# Substitutions in a helical minibinder against 7,8-dihydroneopterin aldolase

The surface that this binder covered on 7,8-dihydroneopterin aldolase comprised a short helix bearing glutamates and an exposed leucine, strands presenting tyrosine and methionine, and a neighbouring, largely nonpolar loop.

Target sequence: MDKIIVEDLEIYAYHGVANEEKALGQMFVLSIEIGADLENAARSDNLNDTINYSAVCKTAVAVLQSESYDLIETAAYKVIEGIFKRFKNAQTVKVLLKKPWAPMGQHLKYAAVELERKRGDRNDW

Starting binder, 70 residues: MRSLEEYREKMREFKGDFFQVDRLALEFLIYVSKNGFSEEDAEEFREFIDEFDDEQIKELLEKALKIAKQ

A model of the two together, with the target as the first chain:
């Protein structure tokens, strides 16, 4: 299946359980893969026949900055919801949402969740 | 063990790197919540903020200072 890819979009947001996370915020890193049939766009050279990756970025930013969630699982799920609602020709959406880790002592590079959903996996998208 | 000076030194190491200073500022606030933050600490941190030229980093650190004083 053809894909639109957004890799490592940086979004400042307030997700987290800790009060400090909710108050200061932090930079999250989001990657998105959208499965769709791109044949018509490839043949027509018409922006209206594709999934505009600039619009994908704007949707993701709006979703992640509109509310503070305790879990990055929830934040990632809301991004998927927003994409399915905005882009009717999206058939699958996979997101990788990374929470950065401070460069202090022994640490991993980041903690992350990866969610993937197919259109129609739920009755409401 | 961590100290306030150690956080400042790590932030100096990453001058001009908003992403790294942002990560360190969050960890600094978590540290302060557990260990305290005196008026002397606040004054030292305010002077420390002036060491940065990047406006976005200074704004971040000003916000962190405000939160730490609460």

Nothing was measured at the bench; all structures and binding outcomes were computed.

The binder's second helix supplied most of the starting interface. Its Phe18 and Phe19 lay on the target's strands, Asp22 made hydrogen bonds beside them, and Leu26, Leu29 and Ile30 met the target's helix. From the binder's fourth helix, Leu60, Lys63 and Ile67 gathered around target Leu24. Each mutant was built on the best binder up to that point, called the working design.

## p.Phe19Tyr/p.Ile30Met/p.Lys63Arg

Predicted binding after these substitutions was on par with that of the working design, which was retained. Binder Tyr19 gained a hydrogen bond to target Glu10 but left Val29 and Pro100. Binder Met30 reached target Glu21, and Arg63 bonded to target Tyr12 where lysine had engaged Tyr14. Gains and losses may have cancelled.

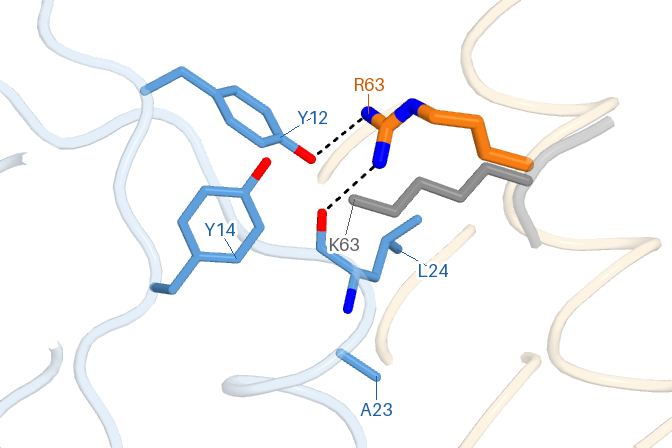
The p.Lys63Arg site, with the old side chain gray, the new one orange, and target Tyr12, Tyr14, Ala23 and Leu24 blue. Only one of the repeated predictions is pictured each time, with dashes for its possible hydrogen bonds; the text counts only contacts that most of the models share.

## p.Glu6Leu/p.Arg23Met/p.Ala64Val

With these substitutions applied, binding was expected to weaken, and they were dropped. Binder Met23 rested against target Pro100 and Trp101 but could not supply arginine's hydrogen bond to the Trp101 backbone, a plausible cost. Binder Val64 met target Leu24 more fully, Leu6 made no lasting contact, and Phe19 lost target Glu10.

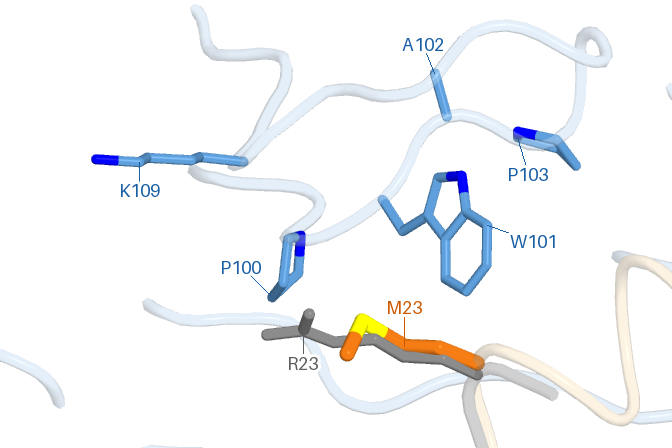
The p.Arg23Met site beside target Pro100, Trp101 and Ala102.

## p.Phe19Arg/p.Leu29Arg/p.Ser33His

The computed call here was binding greatly weakened relative to the working design. The discarded mutant could not be placed reliably, so its contacts were unknown. Binder Phe19 had covered target Met27 and Val29, and binder Leu29 had touched target Leu24; charged arginines may have suited these nonpolar patches poorly.

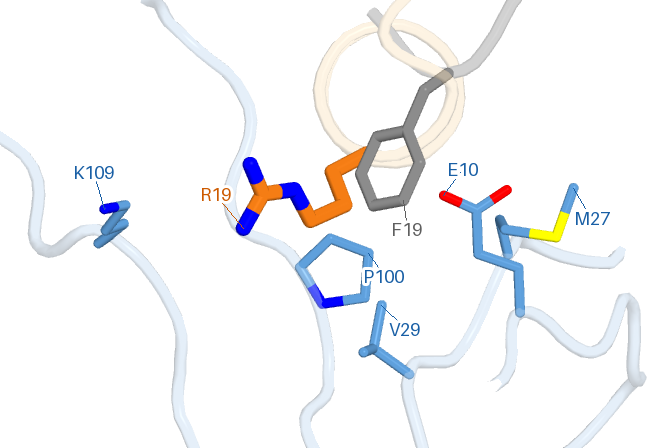
The p.Phe19Arg site, overlaid on the earlier pose, with target Glu10, Met27, Val29 and Pro100.

## p.Phe18Trp/p.Phe19Ser/p.Asp22Trp

What this set did, basically, was sharply reduce predicted binding, and it was rejected. No dependable arrangement emerged. Binder Asp22 had hydrogen-bonded to target Tyr12 and the Met27 backbone, in a polar site where tryptophan was probably too bulky, though both phenylalanines changed too.

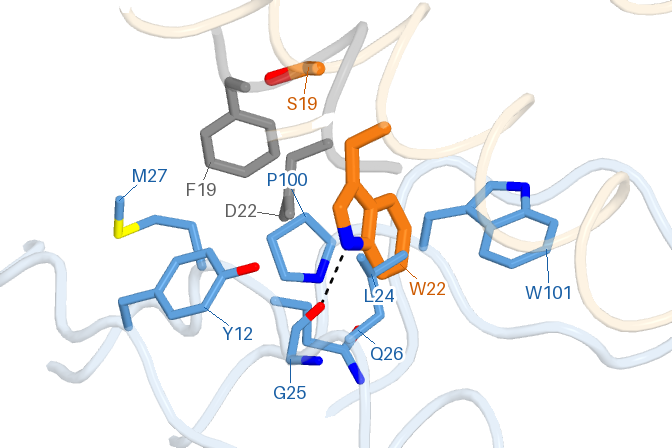
The p.Asp22Trp/p.Phe19Ser sites with target Tyr12, Gln26, Met27 and Pro100.

## p.Tyr7Met/p.Gln20Thr/p.Ser33Met

This mutant was one to drop, modelled as binding worse. Binder Met33 still touched target Glu20 but lacked serine's hydrogen bond to it. Binder Met7 and Thr20 settled against target Met104 and Pro103, respectively, so the contacts did not clearly explain the decline.

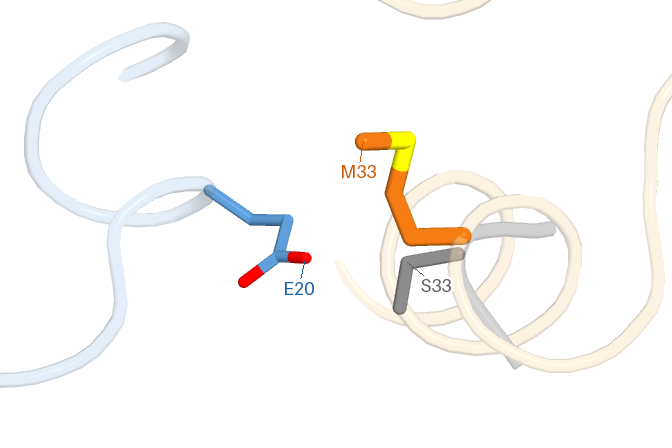
The p.Ser33Met site beside target Glu20.

## p.Asp22Glu/p.Leu29Gln/p.Lys63Asn

This mutant was predicted to bind far less avidly than the working design and was set aside. Its position on the target was uncertain. In the binder, the longer Glu22 may have misplaced its carboxylate, Gln29 made a hydrophobic contact polar, and Asn63 perhaps fell short of lysine's hydrogen-bond partners.

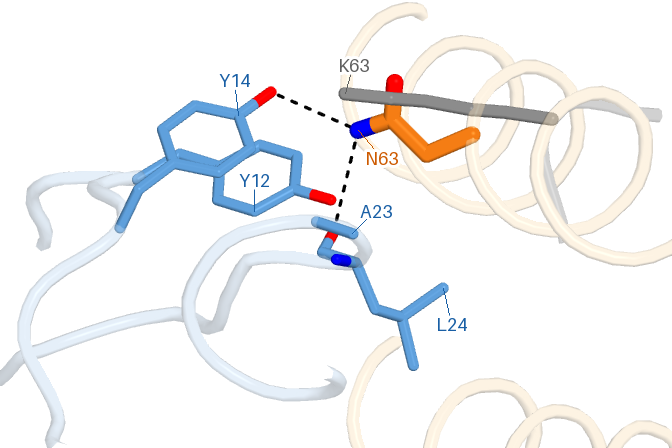
The p.Lys63Asn site with target Tyr12, Tyr14, Ala23 and Leu24.

## p.Gln20Lys/p.Leu29Ser/p.Ile67Arg

Computed binding after these substitutions was far worse than that of the working design, which stayed. No trustworthy complex resulted. Binder Leu29 and Ile67 had both contacted target Leu24, and replacing them with polar side chains may have stripped away its hydrophobic cover.

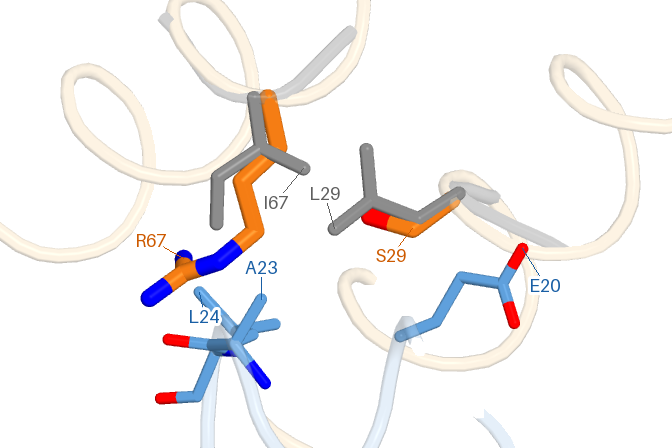
The p.Ile67Arg/p.Leu29Ser sites, overlaid on the earlier pose, with target Glu20, Ala23 and Leu24.

## p.Tyr7Val/p.Phe18Met/p.Leu60Val

Once these substitutions were made, the hold on the target was expected to loosen greatly, and none was kept. The binding geometry was unresolved. Binder Phe18 had lain against target Tyr12 and Met27, and binder Leu60 against target Leu24; smaller replacements possibly left those surfaces underfilled.

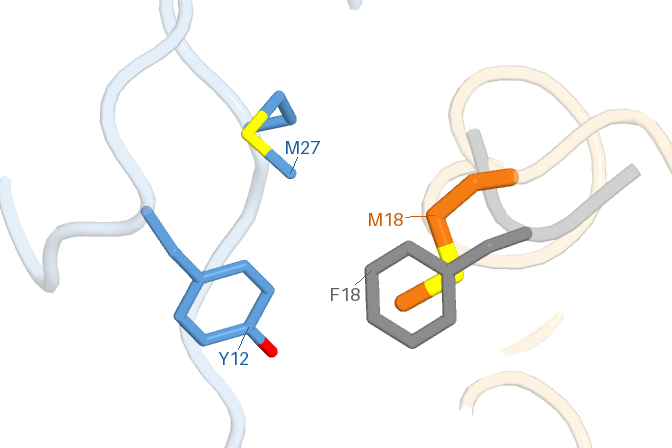
The p.Phe18Met site with target Tyr12 and Met27.

## p.Phe19Ile/p.Asp22Phe/p.Leu26Tyr

For this mutant, the prediction was much weaker binding, and it was abandoned without a credible placement. Binder Phe22 could not have reproduced aspartate's hydrogen bonds, and Tyr26 may have crowded the spot where leucine had met target Glu20 and Glu21.

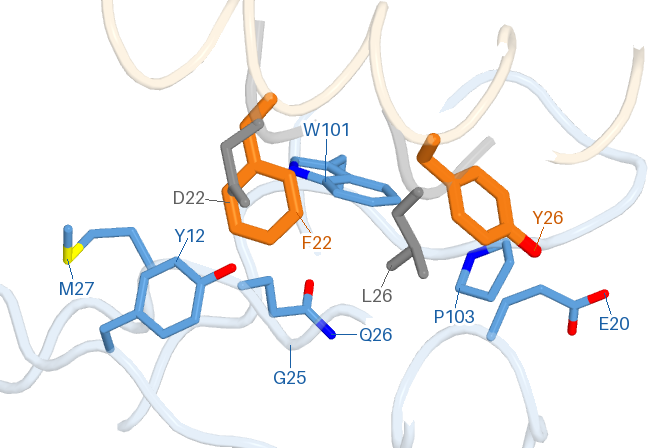
The p.Asp22Phe/p.Leu26Tyr sites with target Tyr12, Glu20, Gln26 and Met27.

## p.Asp22Asn/p.Arg23Ser/p.Lys63Arg

In essence, these substitutions boosted predicted binding, and the mutant became the working design. Binder Asn22 gave up the bond to target Tyr12 but bonded to the backbone of Gly25 as well as Met27. An amide can both donate and accept hydrogen bonds, which probably suited this exposed backbone. Binder Ser23 touched target Ala102 in place of Pro100 and Trp101, while binder Arg63 took over target Tyr12. Arg63 had already appeared in a neutral mutant, and no substitution could be credited alone.

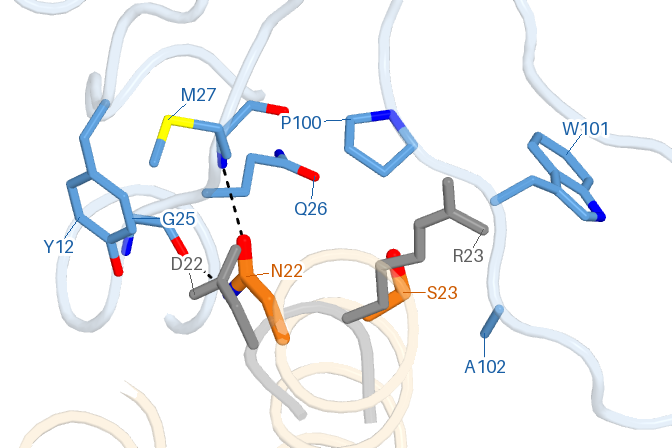
The p.Asp22Asn/p.Arg23Ser sites with target Tyr12, Gly25, Met27, Trp101 and Ala102.

## p.Phe18Ile/p.Ser33Ala/p.Leu60Phe

This one was a discard, computed to bind far worse. Binder Ile18 lost phenylalanine's contacts with target Tyr12 and Met27, and binder Ala33 only grazed target Glu20, formerly a hydrogen-bond partner. Binder Phe60 reached target Tyr12, apparently without compensating, while binder Tyr7, Lys10 and Phe14 came away from the target's Pro103–Met104 loop.

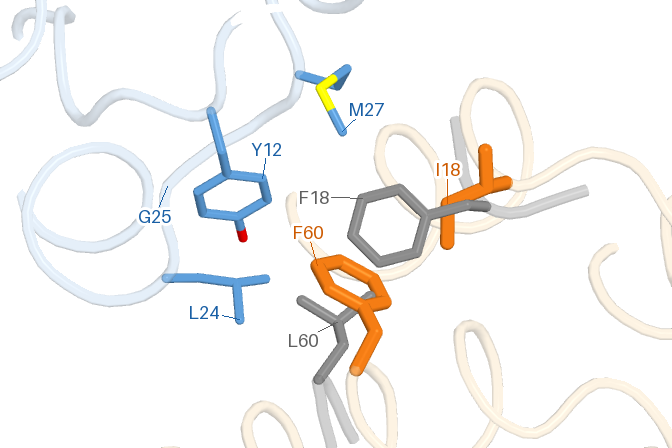
The p.Leu60Phe/p.Phe18Ile sites with target Tyr12, Leu24, Gly25 and Met27.

## p.Phe19Gly/p.Ile30His/p.Ile67Arg

This mutant was expected to bind about as well as the working design and was not adopted. Binder Gly19 gave up phenylalanine's strand contacts, and Arg67 kept target Ala23 but lost Leu24. Perhaps in compensation, binder His30 hydrogen-bonded to target Glu20 and, along with binder Leu26 and Glu27, engaged target Trp101. The ring at position 19 was thus dispensable, at least in this combination.

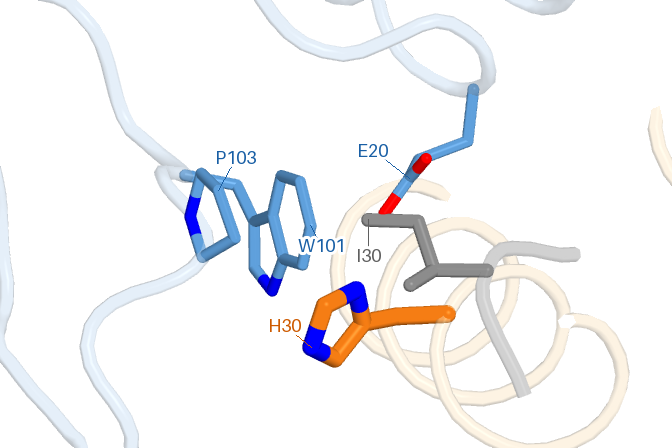
The p.Ile30His site with target Glu20, Trp101 and Pro103.

## p.Asn22Ser/p.Leu26Arg/p.Leu29Ile

Modelled binding after these changes fell far below that of the working design, which stood. The mutant found no convincing orientation. Binder Ser22 may have been too short to bridge the target's Gly25 and Met27 backbone, and binder Arg26 may have fitted poorly where leucine had nestled among target Glu20, Glu21, Leu24 and Gln26, despite the nearby negative charges.

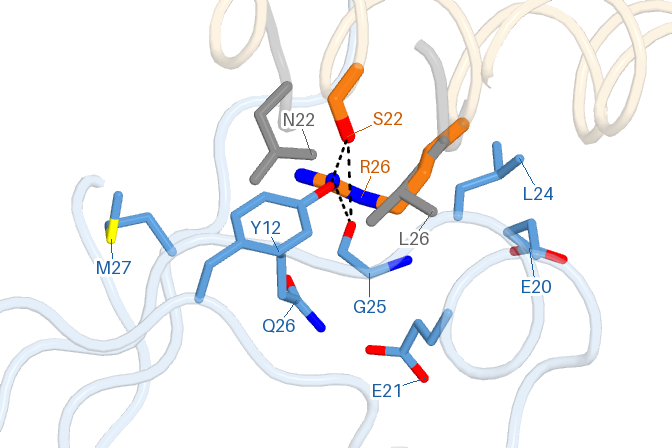
The p.Leu26Arg/p.Asn22Ser sites with target Glu20, Glu21, Gly25, Gln26 and Met27.

## p.Lys10Ala/p.Gln20Arg/p.Ile30Met

With this set applied, binding was predicted to strengthen, and it was carried into the working design. Binder Arg20 lay against target Ala102, where glutamine had met Pro103. Binder Ala10 and Met30 kept their predecessors' partners, target Met104 and Glu20. The unchanged binder Ser23 gained a hydrogen bond to the target's Pro100 backbone and contact with Trp101, although some other loop contacts lapsed. Better seating of that loop may explain the gain.

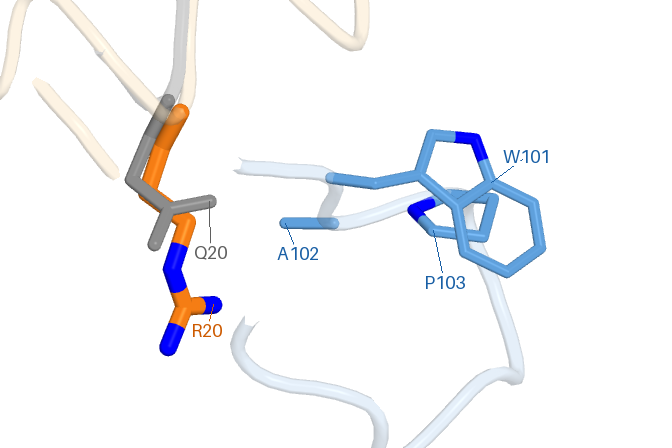
The p.Gln20Arg site with target Trp101, Ala102 and Pro103.

## p.Phe19Leu/p.Leu26Tyr/p.Ala64Phe

The computed verdict was severely weakened binding, and the mutant was rejected. Its docking was too uncertain to read. Binder Leu26 and Ala64 had both bordered target Leu24, so aromatic rings at these positions may have overfilled the space around it.

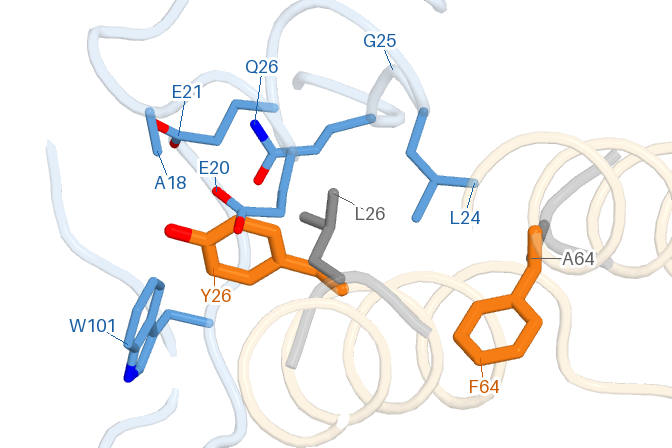
The p.Leu26Tyr/p.Ala64Phe sites with target Glu20, Glu21, Leu24 and Gln26.

## p.Arg2Ile/p.Glu27Arg/p.Ile67Met

What these substitutions did was cut predicted binding steeply, so they were left behind. Binder Arg2 and Glu27 had each hydrogen-bonded to the backbone of target Met104, and neither replacement did. Binder Met67 preserved isoleucine's contacts, but binder Ser23 and Arg63 lost their bonds to target Pro100 and Tyr12, suggesting a disturbance across the interface.

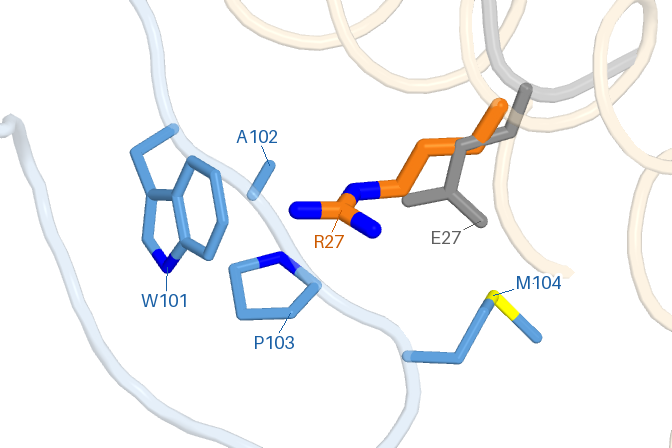
The p.Glu27Arg site with target Trp101, Ala102, Pro103 and Met104.

## The resulting design and what the target wants

The best design was p.Lys10Ala/p.Gln20Arg/p.Asp22Asn/p.Arg23Ser/p.Ile30Met/p.Lys63Arg, predicted to bind far better than the starting binder, through a confidently modelled interface.

Final sequence: MRSLEEYREAMREFKGDFFRVNSLALEFLMYVSKNGFSEEDAEEFREFIDEFDDEQIKELLERALKIAKQ

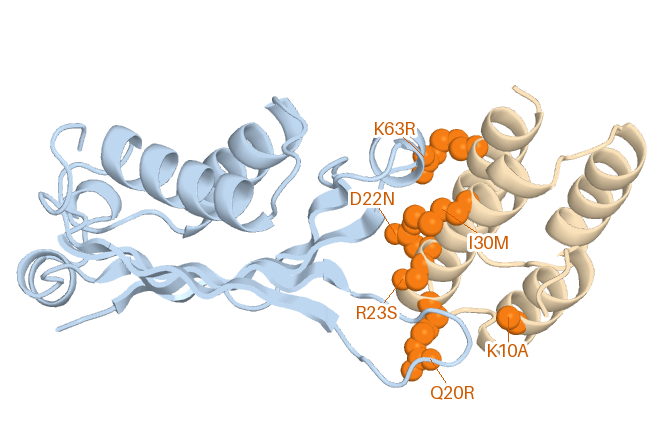
The whole final complex, with the target pale blue, the binder pale orange, and side chains that differ from the start as orange spheres.

Because substitutions always came in groups, preferences at single positions remained inferences. The predictions favored a closely fitted hydrophobic contact: binder Phe18 against target Tyr12 and Met27, and binder Leu26, Leu29, Leu60 and a small Ala64 around target Leu24. They also favored hydrogen bonds to exposed target backbone, from binder Asn22 to Gly25 and Met27, Ser23 to Pro100, Arg63 to Leu24, and Arg2 and Glu27 to Met104. Binder positions 19, 30 and 67 accepted quite different side chains in some combinations.

The predictions argued against replacing binder Phe18 or Leu29, enlarging positions 22, 26 or 64, and removing the polar partners of the target's Met104 backbone. They favored compact polar side chains at binder positions 22 and 23, flanked by phenylalanine and leucines on the same helix.